# Reading a minibinder's interface with a CbrC family protein

The target is a bacterial CbrC family protein. Its binding site combines a largely hydrophobic patch, formed by helix and strand residues, with loops that offer charged side chains, glutamines and exposed backbone.

Target sequence: MERPAFTYHPNAYALSFEEVDGICDCCGQPRTLRYRGPFYTRLRPDYLCPWCIADGRAVASYEGEFTGWSDIEGVSPDPADPPPSIARELLLEICERTPGYPSWQQSVWLSHCERPCAFLGFAGSDDLLPILDQVRPDVAEVNPRDADWVLAHLSRDGMMVGCLFQCLECGQHRLHVDLG

The binder is a 72-residue minibinder that meets this site with its second and third helices.

Starting sequence: MTEEEYAKEVLKKLAKVLVEENFDPLEMFYVLFTAIEEVGKEAGLTEREIKKAKPTVKKLALPIIFKVWEER

In silico complex, binder last:
Amino acid sequence: MERPAFTYHPNAYALSFEEVDGICDCCGQPRTLRYRGPFYTRLRPDYLCPWCIADGRAVASYEGEFTGWSDIEGVSPDPADPPPSIARELLLEICERTPGYPSWQQSVWLSHCERPCAFLGFAGSDDLLPILDQVRPDVAEVNPRDADWVLAHLSRDGMMVGCLFQCLECGQHRLHVDLG
Amino acid sequence: MTEEEYAKEVLKKLAKVLVEENFDPLEMFYVLFTAIEEVGKEAGLTEREIKKAKPTVKKLALPIIFKVWEER
């Protein structure tokens, strides 16, 4: 059976799953892919397959979320603030039907063109060289004083990590810097 | 002095000590966030609660750490 594709986390199988035989705790089916990423719920299942993430059964069964609603850029945690411009169905897809990504600090899911970006993976300084002009503004906004130093010292798996995103409408790359 | 001004002053002093010991900004951030994680665990905070608290500290500490390091 063909595994589901994740529009907003296209590399999820390399980043958030392990290949191991088991029985999915959610659907009861024998599977070969076990989710290893974040899932915020009262009682986390031991084996969760990608089909139960993609079709929303995991969230329905365990009353959880993979990404917090207000972790998405453009969504305010303050109910007095205006509602987000991002369509509600897209926010639900990120929070309920898309594998999350691990982070040192509170995760941020970047947006662009009034929709969530696709999370591409973790990036170090060398990965960013071809797109440096695209991502520098994101770093400068948070780290205006030392953006170039930050961009030069990112690693995929160290204490200062680039979380790389791409807009699905226009192709613009965005970067969130995570620090441990 | 406000509590925020006091915290900034203490962070400056800590950063100056770390720079004298040849720590770069990455090493200074590691010390800071490791300490926060350990204090949070001792206080009984969950992993998610600790993660949610870190961005506020990052925003406060970044300009201080880089300024002290530039002035070394």
């Amino acid at each position: 059976m063909e595994r589901p594709a994740f529009t907003y986390h296209p590399n999820a199988y390399a980043l958030s799953f392990e290949e191991v035989d088991g029985i999915c705790d959610c659907c009861g089916q024998p599977r070969t892919l076990r989710y290893r990423g974040p899932f915020y719920t009262r009682l986390r299942p031991d084996y969760l397959c990608p089909w139960c993430i993609a079709d929303g059964r995991a969230v329905a069964s365990y009353e959880g979320e993979f990404t917090g609603w207000s972790d998405i850029e453009g969504v305010s945690p303050d109910p007095a603030d205006p509602p987000p411009s991002i369509a509600r169905e897209l926010l639900l897809e990120i929070c309920e039907r898309t594998p999350g990504y691990p982070s040192w600090q509170q995760s941020v899911w970047l947006s662009h063109c009034e929709r969530p970006c696709a999370f591409l993976g973790f990036a170090g300084s060398d990965d960013l060289l071809p797109i440096l002009d695209q991502v520098r503004p994101d770093v400068a906004e948070v780290n205006p004083r030392d953006a170039d130093w930050v961009l030069a010292h990112l690693s995929r798996d160290g204490m200062m990590v680039g979380c790389l995103f791409q807009c699905l409408e226009c192709g613009q790359h965005r970067l969130h810097v995570d620090l441990g | 002095m406000t509590e925020e001004e006091y915290a900034k002053e203490v962070l400056k002093k800590l950063a100056k000590v770390l720079v004298e010991e040849n720590f770069d900004p990455l090493e200074m951030f590691y010390v800071l966030f490791t300490a926060i994680e350990e204090v949070g665990k001792e206080a009984g905070l969950t992993e998610r609660e600790i993660k949610k608290a870190k961005p506020t500290v990052k925003k406060l500490a970044l300009p201080i750490i880089f300024k002290v390091w530039e002035e070394r």

Every effect on binding described here is estimated from computed structures, and none has been tested by experiment. Each mutant is made from, and compared with, the working design, meaning the best sequence so far. Substitutions always refer to the binder.

## Helix 3 and the target's loops

Binder Lys58 rests against target Gln105 and Leu179 and hydrogen-bonds to the backbone of Val177. What does p.Lys58Asn do?

Prediction: The modelled interaction gets weaker, so Lys58 stays. The shorter asparagine only grazes Gln105 and Leu179, while binder Phe33 and Phe66 lose contact with target Gln105 and Val150, respectively. In this setting, asparagine seems to supply nothing in exchange.

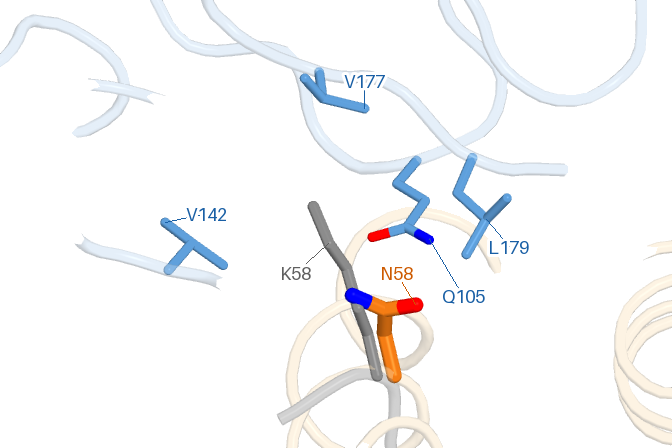
Close-up of p.Lys58Asn, with the old side chain gray, the new one orange, and target Gln105, Val177 and Leu179 blue. Here and below, any dashes link polar atoms that lie close in one sampled model; some don't hold up in repeat predictions, and the text doesn't count them.

Binder Glu70 forms a salt bridge with target Arg145 but lies near the similarly charged Asp146. How does the charge reversal p.Glu70Arg fare?

Prediction: It is predicted to boost binding and joins the working design. Arg70 pairs with Asp146, probably turning a repulsion into an attraction. Elsewhere, binder Asp24 gains contact with target Trp149, and binder Lys54 loses its hydrogen bond to the backbone of target Trp104.

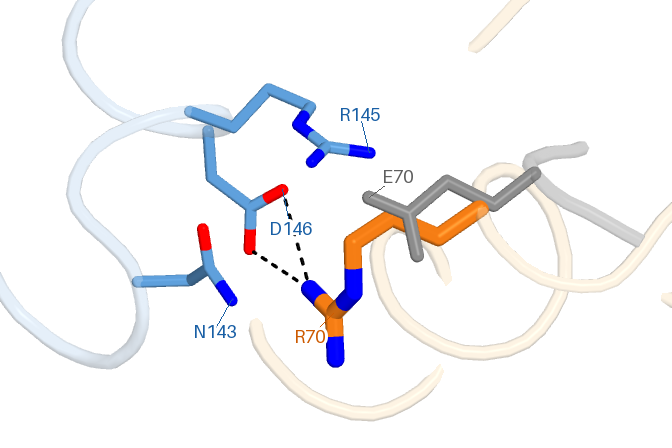
p.Glu70Arg beside target Asn143, Arg145 and Asp146.

Binder Lys51 hydrogen-bonds to the backbone of target Ser103, lies against Trp104 and Gln105, and shares a backbone-to-backbone hydrogen bond with Gln106. What follows from p.Lys51Gln?

Prediction: Predicted binding is greatly reduced, and Lys51 is retained. The mutant cannot be placed reliably on the target. Glutamine can donate hydrogen bonds, but may lack the reach or charge that suits this loop.

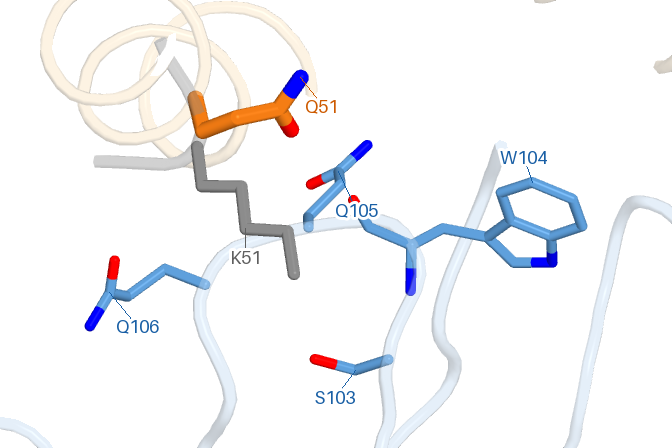
p.Lys51Gln beside target residues Ser103 to Gln106.

What if p.Lys51Val sets a small, branched side chain against the same loop?

Prediction: This mutant is far inferior by the score and is dropped. Its placement is uncertain, plausibly because valine's side chain cannot hydrogen-bond to the target's backbone.

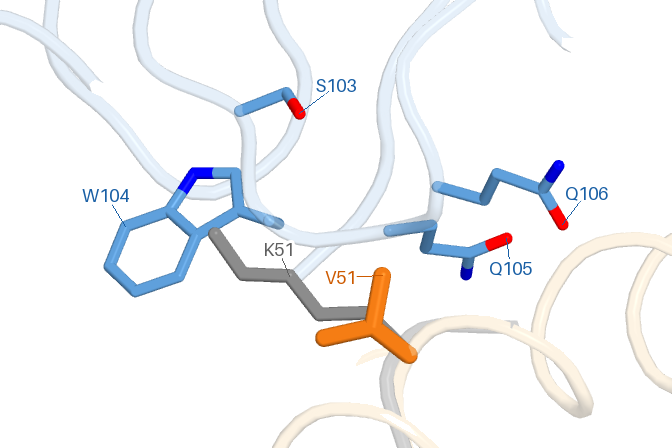
p.Lys51Val laid onto the working design's pose, with target Ser103 to Gln106.

## The surface around target Trp149

Binder Phe66, on helix 3, sits against target Asp146, Trp149 and Val150. What happens when p.Phe66Tyr adds a hydroxyl?

Prediction: The modelled interaction gets much weaker, so Phe66 remains. No dependable binding arrangement emerges. The hydroxyl may crowd the patch or be buried without a partner.

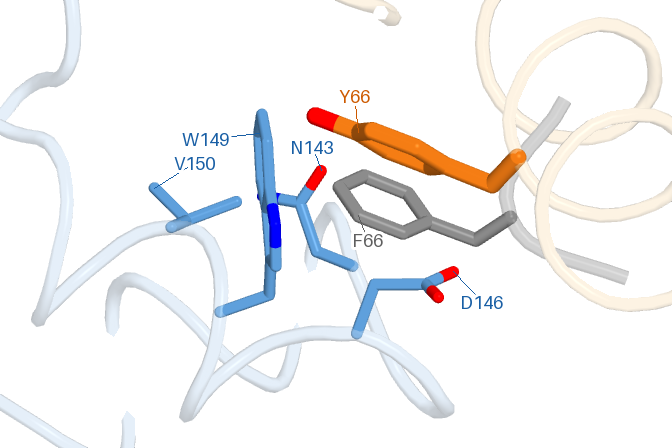
p.Phe66Tyr with target Asp146, Trp149 and Val150.

Nearby, binder Trp69 only brushes target Trp149. How does p.Trp69Leu compare?

Prediction: It is predicted to diminish binding sharply and is set aside. The model finds no convincing pose, which so light a contact does not explain. The large ring might support neighbouring binder side chains.

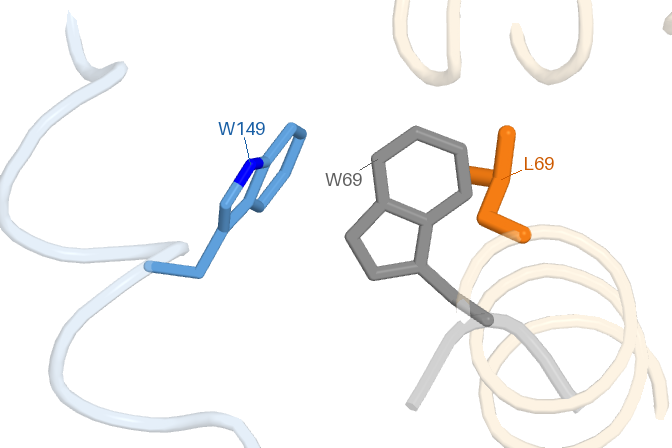
p.Trp69Leu next to target Trp149.

## Helices 2 and 3 across the site

Binder Tyr30, on helix 2, touches target Met159, while binder Pro55, within helix 3, touches target Gln106. What comes of combining p.Tyr30Lys and p.Pro55Lys?

Prediction: Predicted binding is improved, and both substitutions are carried forward. Each lysine keeps its predecessor's partner, so the contacts leave the gain unexplained. Replacing proline may steady the helix, but neither substitution can be credited alone.

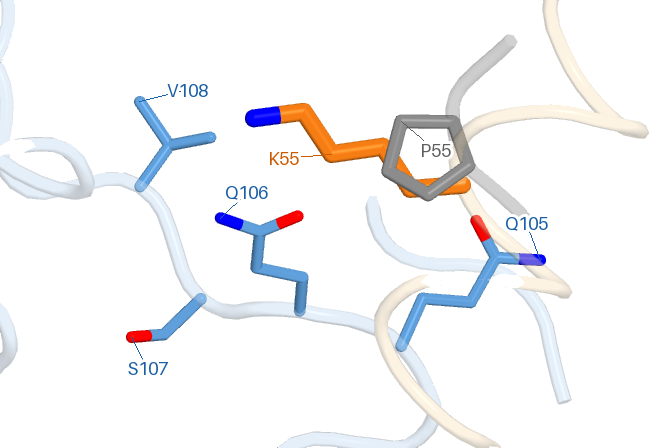
p.Pro55Lys with target Gln105, Gln106, Ser107 and Val108.

Binder Leu26, on helix 2, nestles against target Trp149, His153 and Met160. On helix 3, binder Arg48 touches target Tyr40 and forms a salt bridge with Glu65. What do p.Leu26Tyr and p.Arg48Leu do together?

Prediction: The pair is far inferior by the score, and neither is kept. The complex has no trustworthy geometry. Crowding by tyrosine, loss of the salt bridge, or both could be responsible.

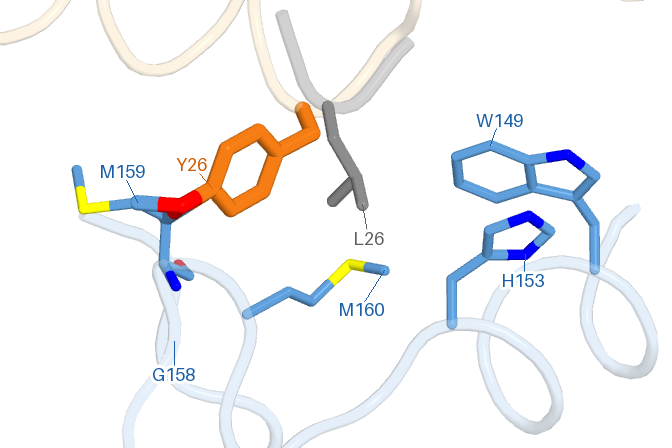
p.Leu26Tyr among target Trp149, His153, Met159 and Met160.

Binder Lys54, on helix 3, now simply leans on target Gln105. What is the effect of p.Lys54Gln?

Prediction: Modelled binding falls steeply, so Lys54 stays. The binder's position becomes uncertain, suggesting that lysine's length or charge matters more than its modest contact implies.

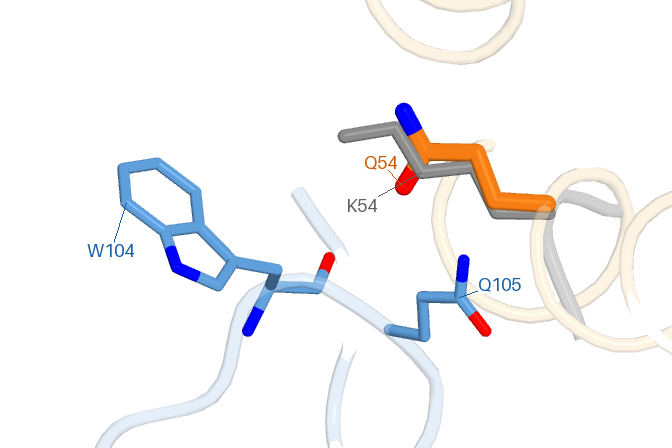
p.Lys54Gln laid onto the working design's pose, with target Trp104 and Gln105.

Binder Lys58 still contacts target Gln105, Leu179 and the backbone of Val177. With Lys30, Lys55 and Arg70 in the binder, what does p.Lys58Asn do?

Prediction: The modelled interaction gets stronger, and Asn58 enters the working design. It now rests on Gln105 and hydrogen-bonds to it. Binder Leu26 also gains contact with target Met159, and binder Trp69 settles against target Trp149. The intervening substitutions may position the helix so that asparagine reaches a partner: the same change can rank differently in different surroundings.

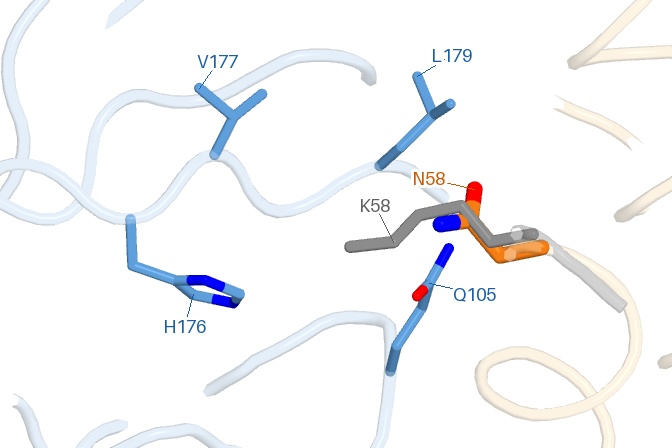
p.Lys58Asn with target Gln105, His176, Val177 and Leu179.

## The hydrophobic patch and its polar neighbours

Binder Phe33, on helix 2, covers target Leu179 and Gly180, while binder Phe66 meets target Asp146, Trp149 and Val150. How do p.Phe33Ser and p.Phe66Glu fare together?

Prediction: Predicted binding is severely reduced, and both phenylalanines are retained. No reliable pose is found. Both substitutions remove hydrophobic surface, and glutamate may also repel Asp146, but their effects cannot be separated.

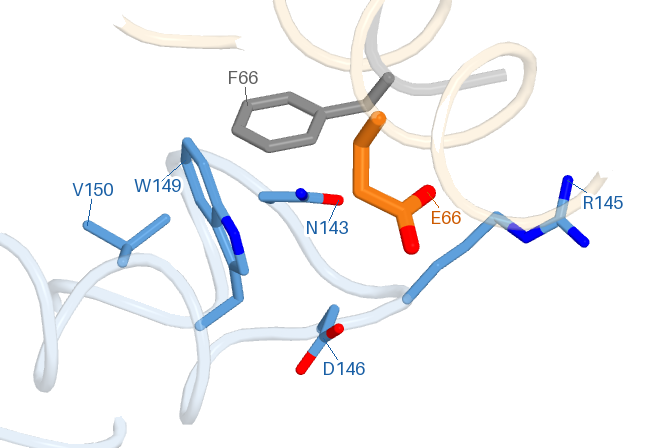
p.Phe66Glu with target Arg145, Asp146, Trp149 and Val150.

Binder Phe66 has those same partners with Asn58 in place. What does p.Phe66Tyr do in this background?

Prediction: The mutant is again far inferior by the score and is dropped. Tyr66 makes no consistent contact with the target. Binder Leu26 also loses target Met159, and binder Asn58 loses its hydrogen bond to target Gln105, suggesting that a poor local fit disturbs the wider interface.

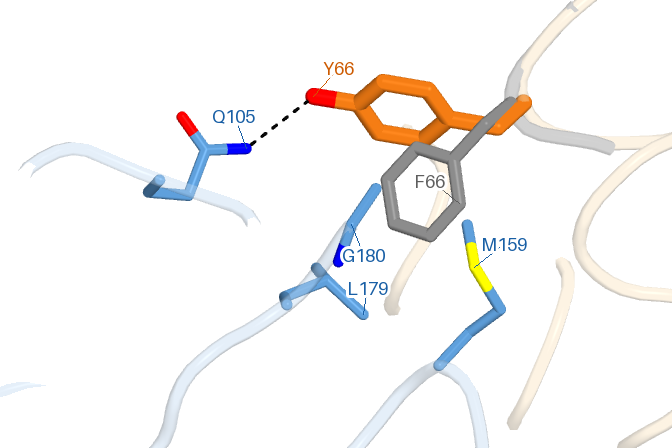
The p.Phe66Tyr mutant with the previous binder laid onto its pose, showing target Gln105, Met159, Leu179 and Gly180.

Binder Arg48 lies against target Tyr40 and pairs with Glu65. What happens with p.Arg48Ala?

Prediction: The modelled interaction becomes far weaker, so Arg48 stays. The mutant has no well-defined placement. Alanine cannot form the salt bridge and is probably too short to reach Tyr40.

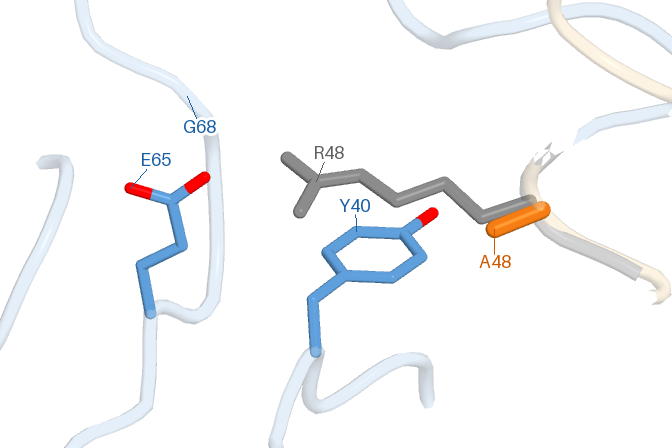
p.Arg48Ala with target Tyr40, Glu65 and Gly68.

Binder Leu62, on helix 3, skims target Val142, Asn143 and Leu179, one turn from where binder Phe66 meets the target's Trp149 patch. What results from p.Leu62Arg with p.Phe66Leu?

Prediction: Together they are predicted to diminish binding greatly, and neither is adopted. The binding arrangement is unresolved. Arginine may bring charge into a mostly nonpolar space, or leucine may fail to fill the ring's place.

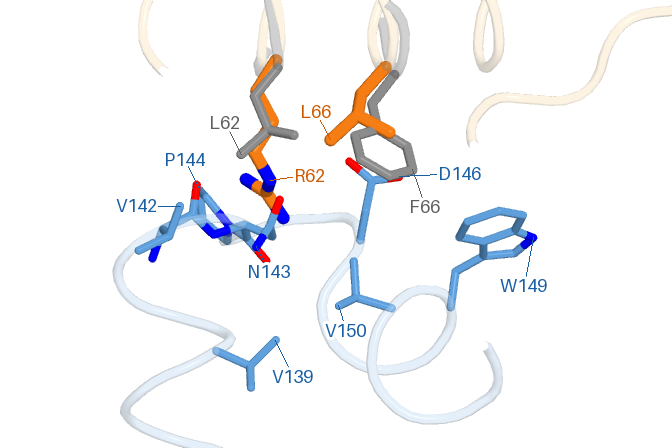
p.Leu62Arg and p.Phe66Leu laid onto the working design's pose, with target Val142, Asn143, Trp149 and Val150.

## Along the binding face of helix 3

Binder Lys51 still hydrogen-bonds to the target backbone at Ser103 and Gln106 and touches Gln105. How does the aromatic substitution p.Lys51Tyr compare?

Prediction: Predicted binding drops a long way, and Lys51 remains. As with glutamine and valine, the model cannot settle on a pose. A slender, positively charged side chain appears to suit this loop.

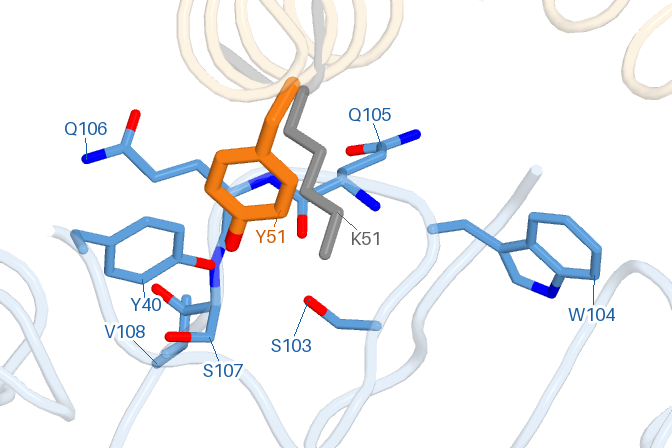
p.Lys51Tyr laid onto the working design's pose, with target Tyr40 and Ser103 to Val108.

Binder Lys55 touches target Gln106, and binder Asn58 hydrogen-bonds to target Gln105. What do the conservative substitutions p.Lys55Arg and p.Asn58Gln do together?

Prediction: The mutant is far inferior by the score and is not kept. Yet Arg55 adds hydrogen bonds to the backbone of target Gln106 and Ser107, while Gln58 bonds to Gln105 and touches target Leu179. Binder Leu62 gains contact with target Asn143, but binder Phe66 loses target Val150. The contacts do not clearly explain so large a decline, though the new bonds may come at the expense of hydrophobic fit.

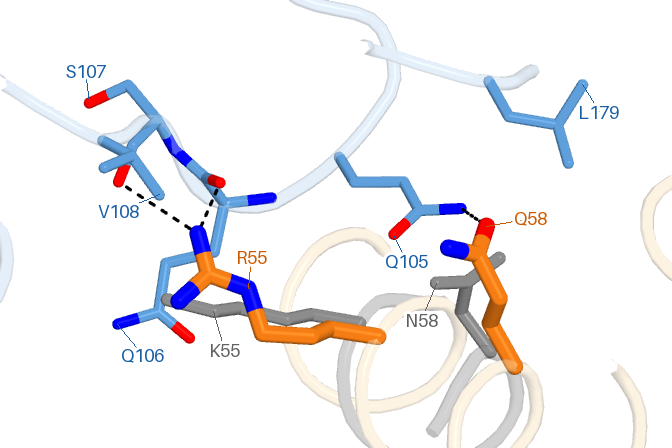
p.Lys55Arg and p.Asn58Gln with target Gln105, Gln106, Ser107 and Leu179.

Binder Phe66 touches the target's acidic Asp146 as well as Trp149 and Val150. What does a positive charge, p.Phe66Lys, do here?

Prediction: The modelled interaction gets much weaker, leaving the working design unchanged. No credible pose emerges. Any attraction to Asp146 seems insufficient to replace the ring's packing.

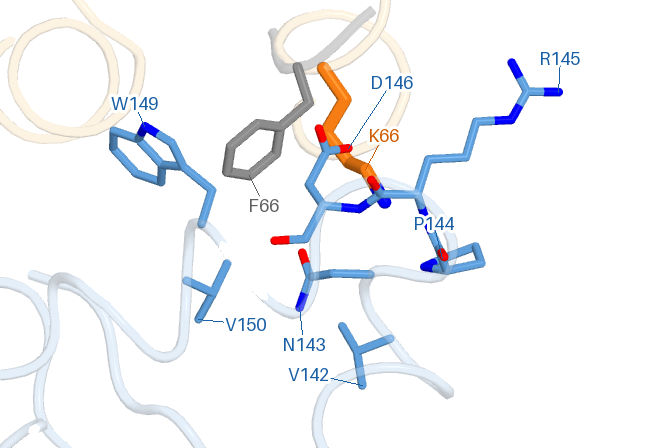
p.Phe66Lys laid onto the working design's pose, with target Asp146, Trp149 and Val150.

## The whole interface

The best design of the series carries p.Tyr30Lys, p.Pro55Lys, p.Lys58Asn and p.Glu70Arg. It is far superior to the start by the score, and its interface is predicted with confidence.

Final sequence: MTEEEYAKEVLKKLAKVLVEENFDPLEMFKVLFTAIEEVGKEAGLTEREIKKAKKTVNKLALPIIFKVWRER

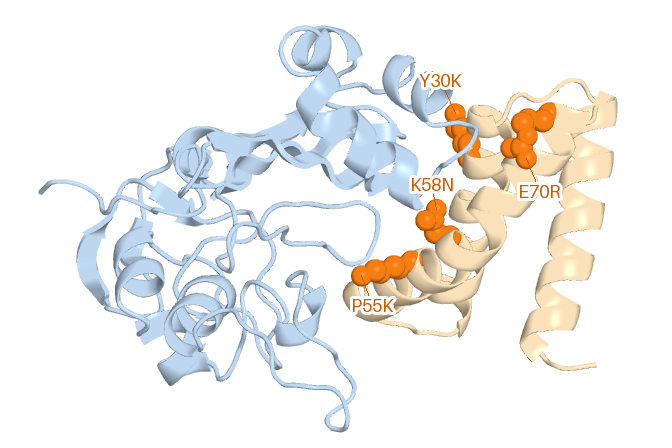
The final complex, with the target pale blue, the binder pale orange and the side chains that differ from the start as orange spheres.

The predictions favor a hydrophobic face that covers the target from Trp149 to Leu179. Binder Pro25, Leu26, Phe66 and Trp69 gather around Trp149, while binder Phe29 and Phe33 cover Leu179. The evidence is clearest for phenylalanine at 66 and tryptophan at 69, since Leu26 and Phe33 change only in pairs, and Pro25 and Phe29 are never varied.

Around that face, they favor polar side chains matched to the target's loops. Binder Arg48 and Arg70 pair with target Glu65 and Asp146, respectively, and binder Lys51 and Lys54 lie along the loop bearing target Gln105. Lysines at binder positions 30 and 55 are favored as a pair, and Asn58 only in the background where it hydrogen-bonds to Gln105.

The predictions argue against a hydroxyl or charge at binder position 66, shrinking Arg48 or Trp69, and replacing Lys51 or Lys54. They also disfavor Arg55 combined with Gln58, whose added hydrogen bonds do not yield better modelled binding.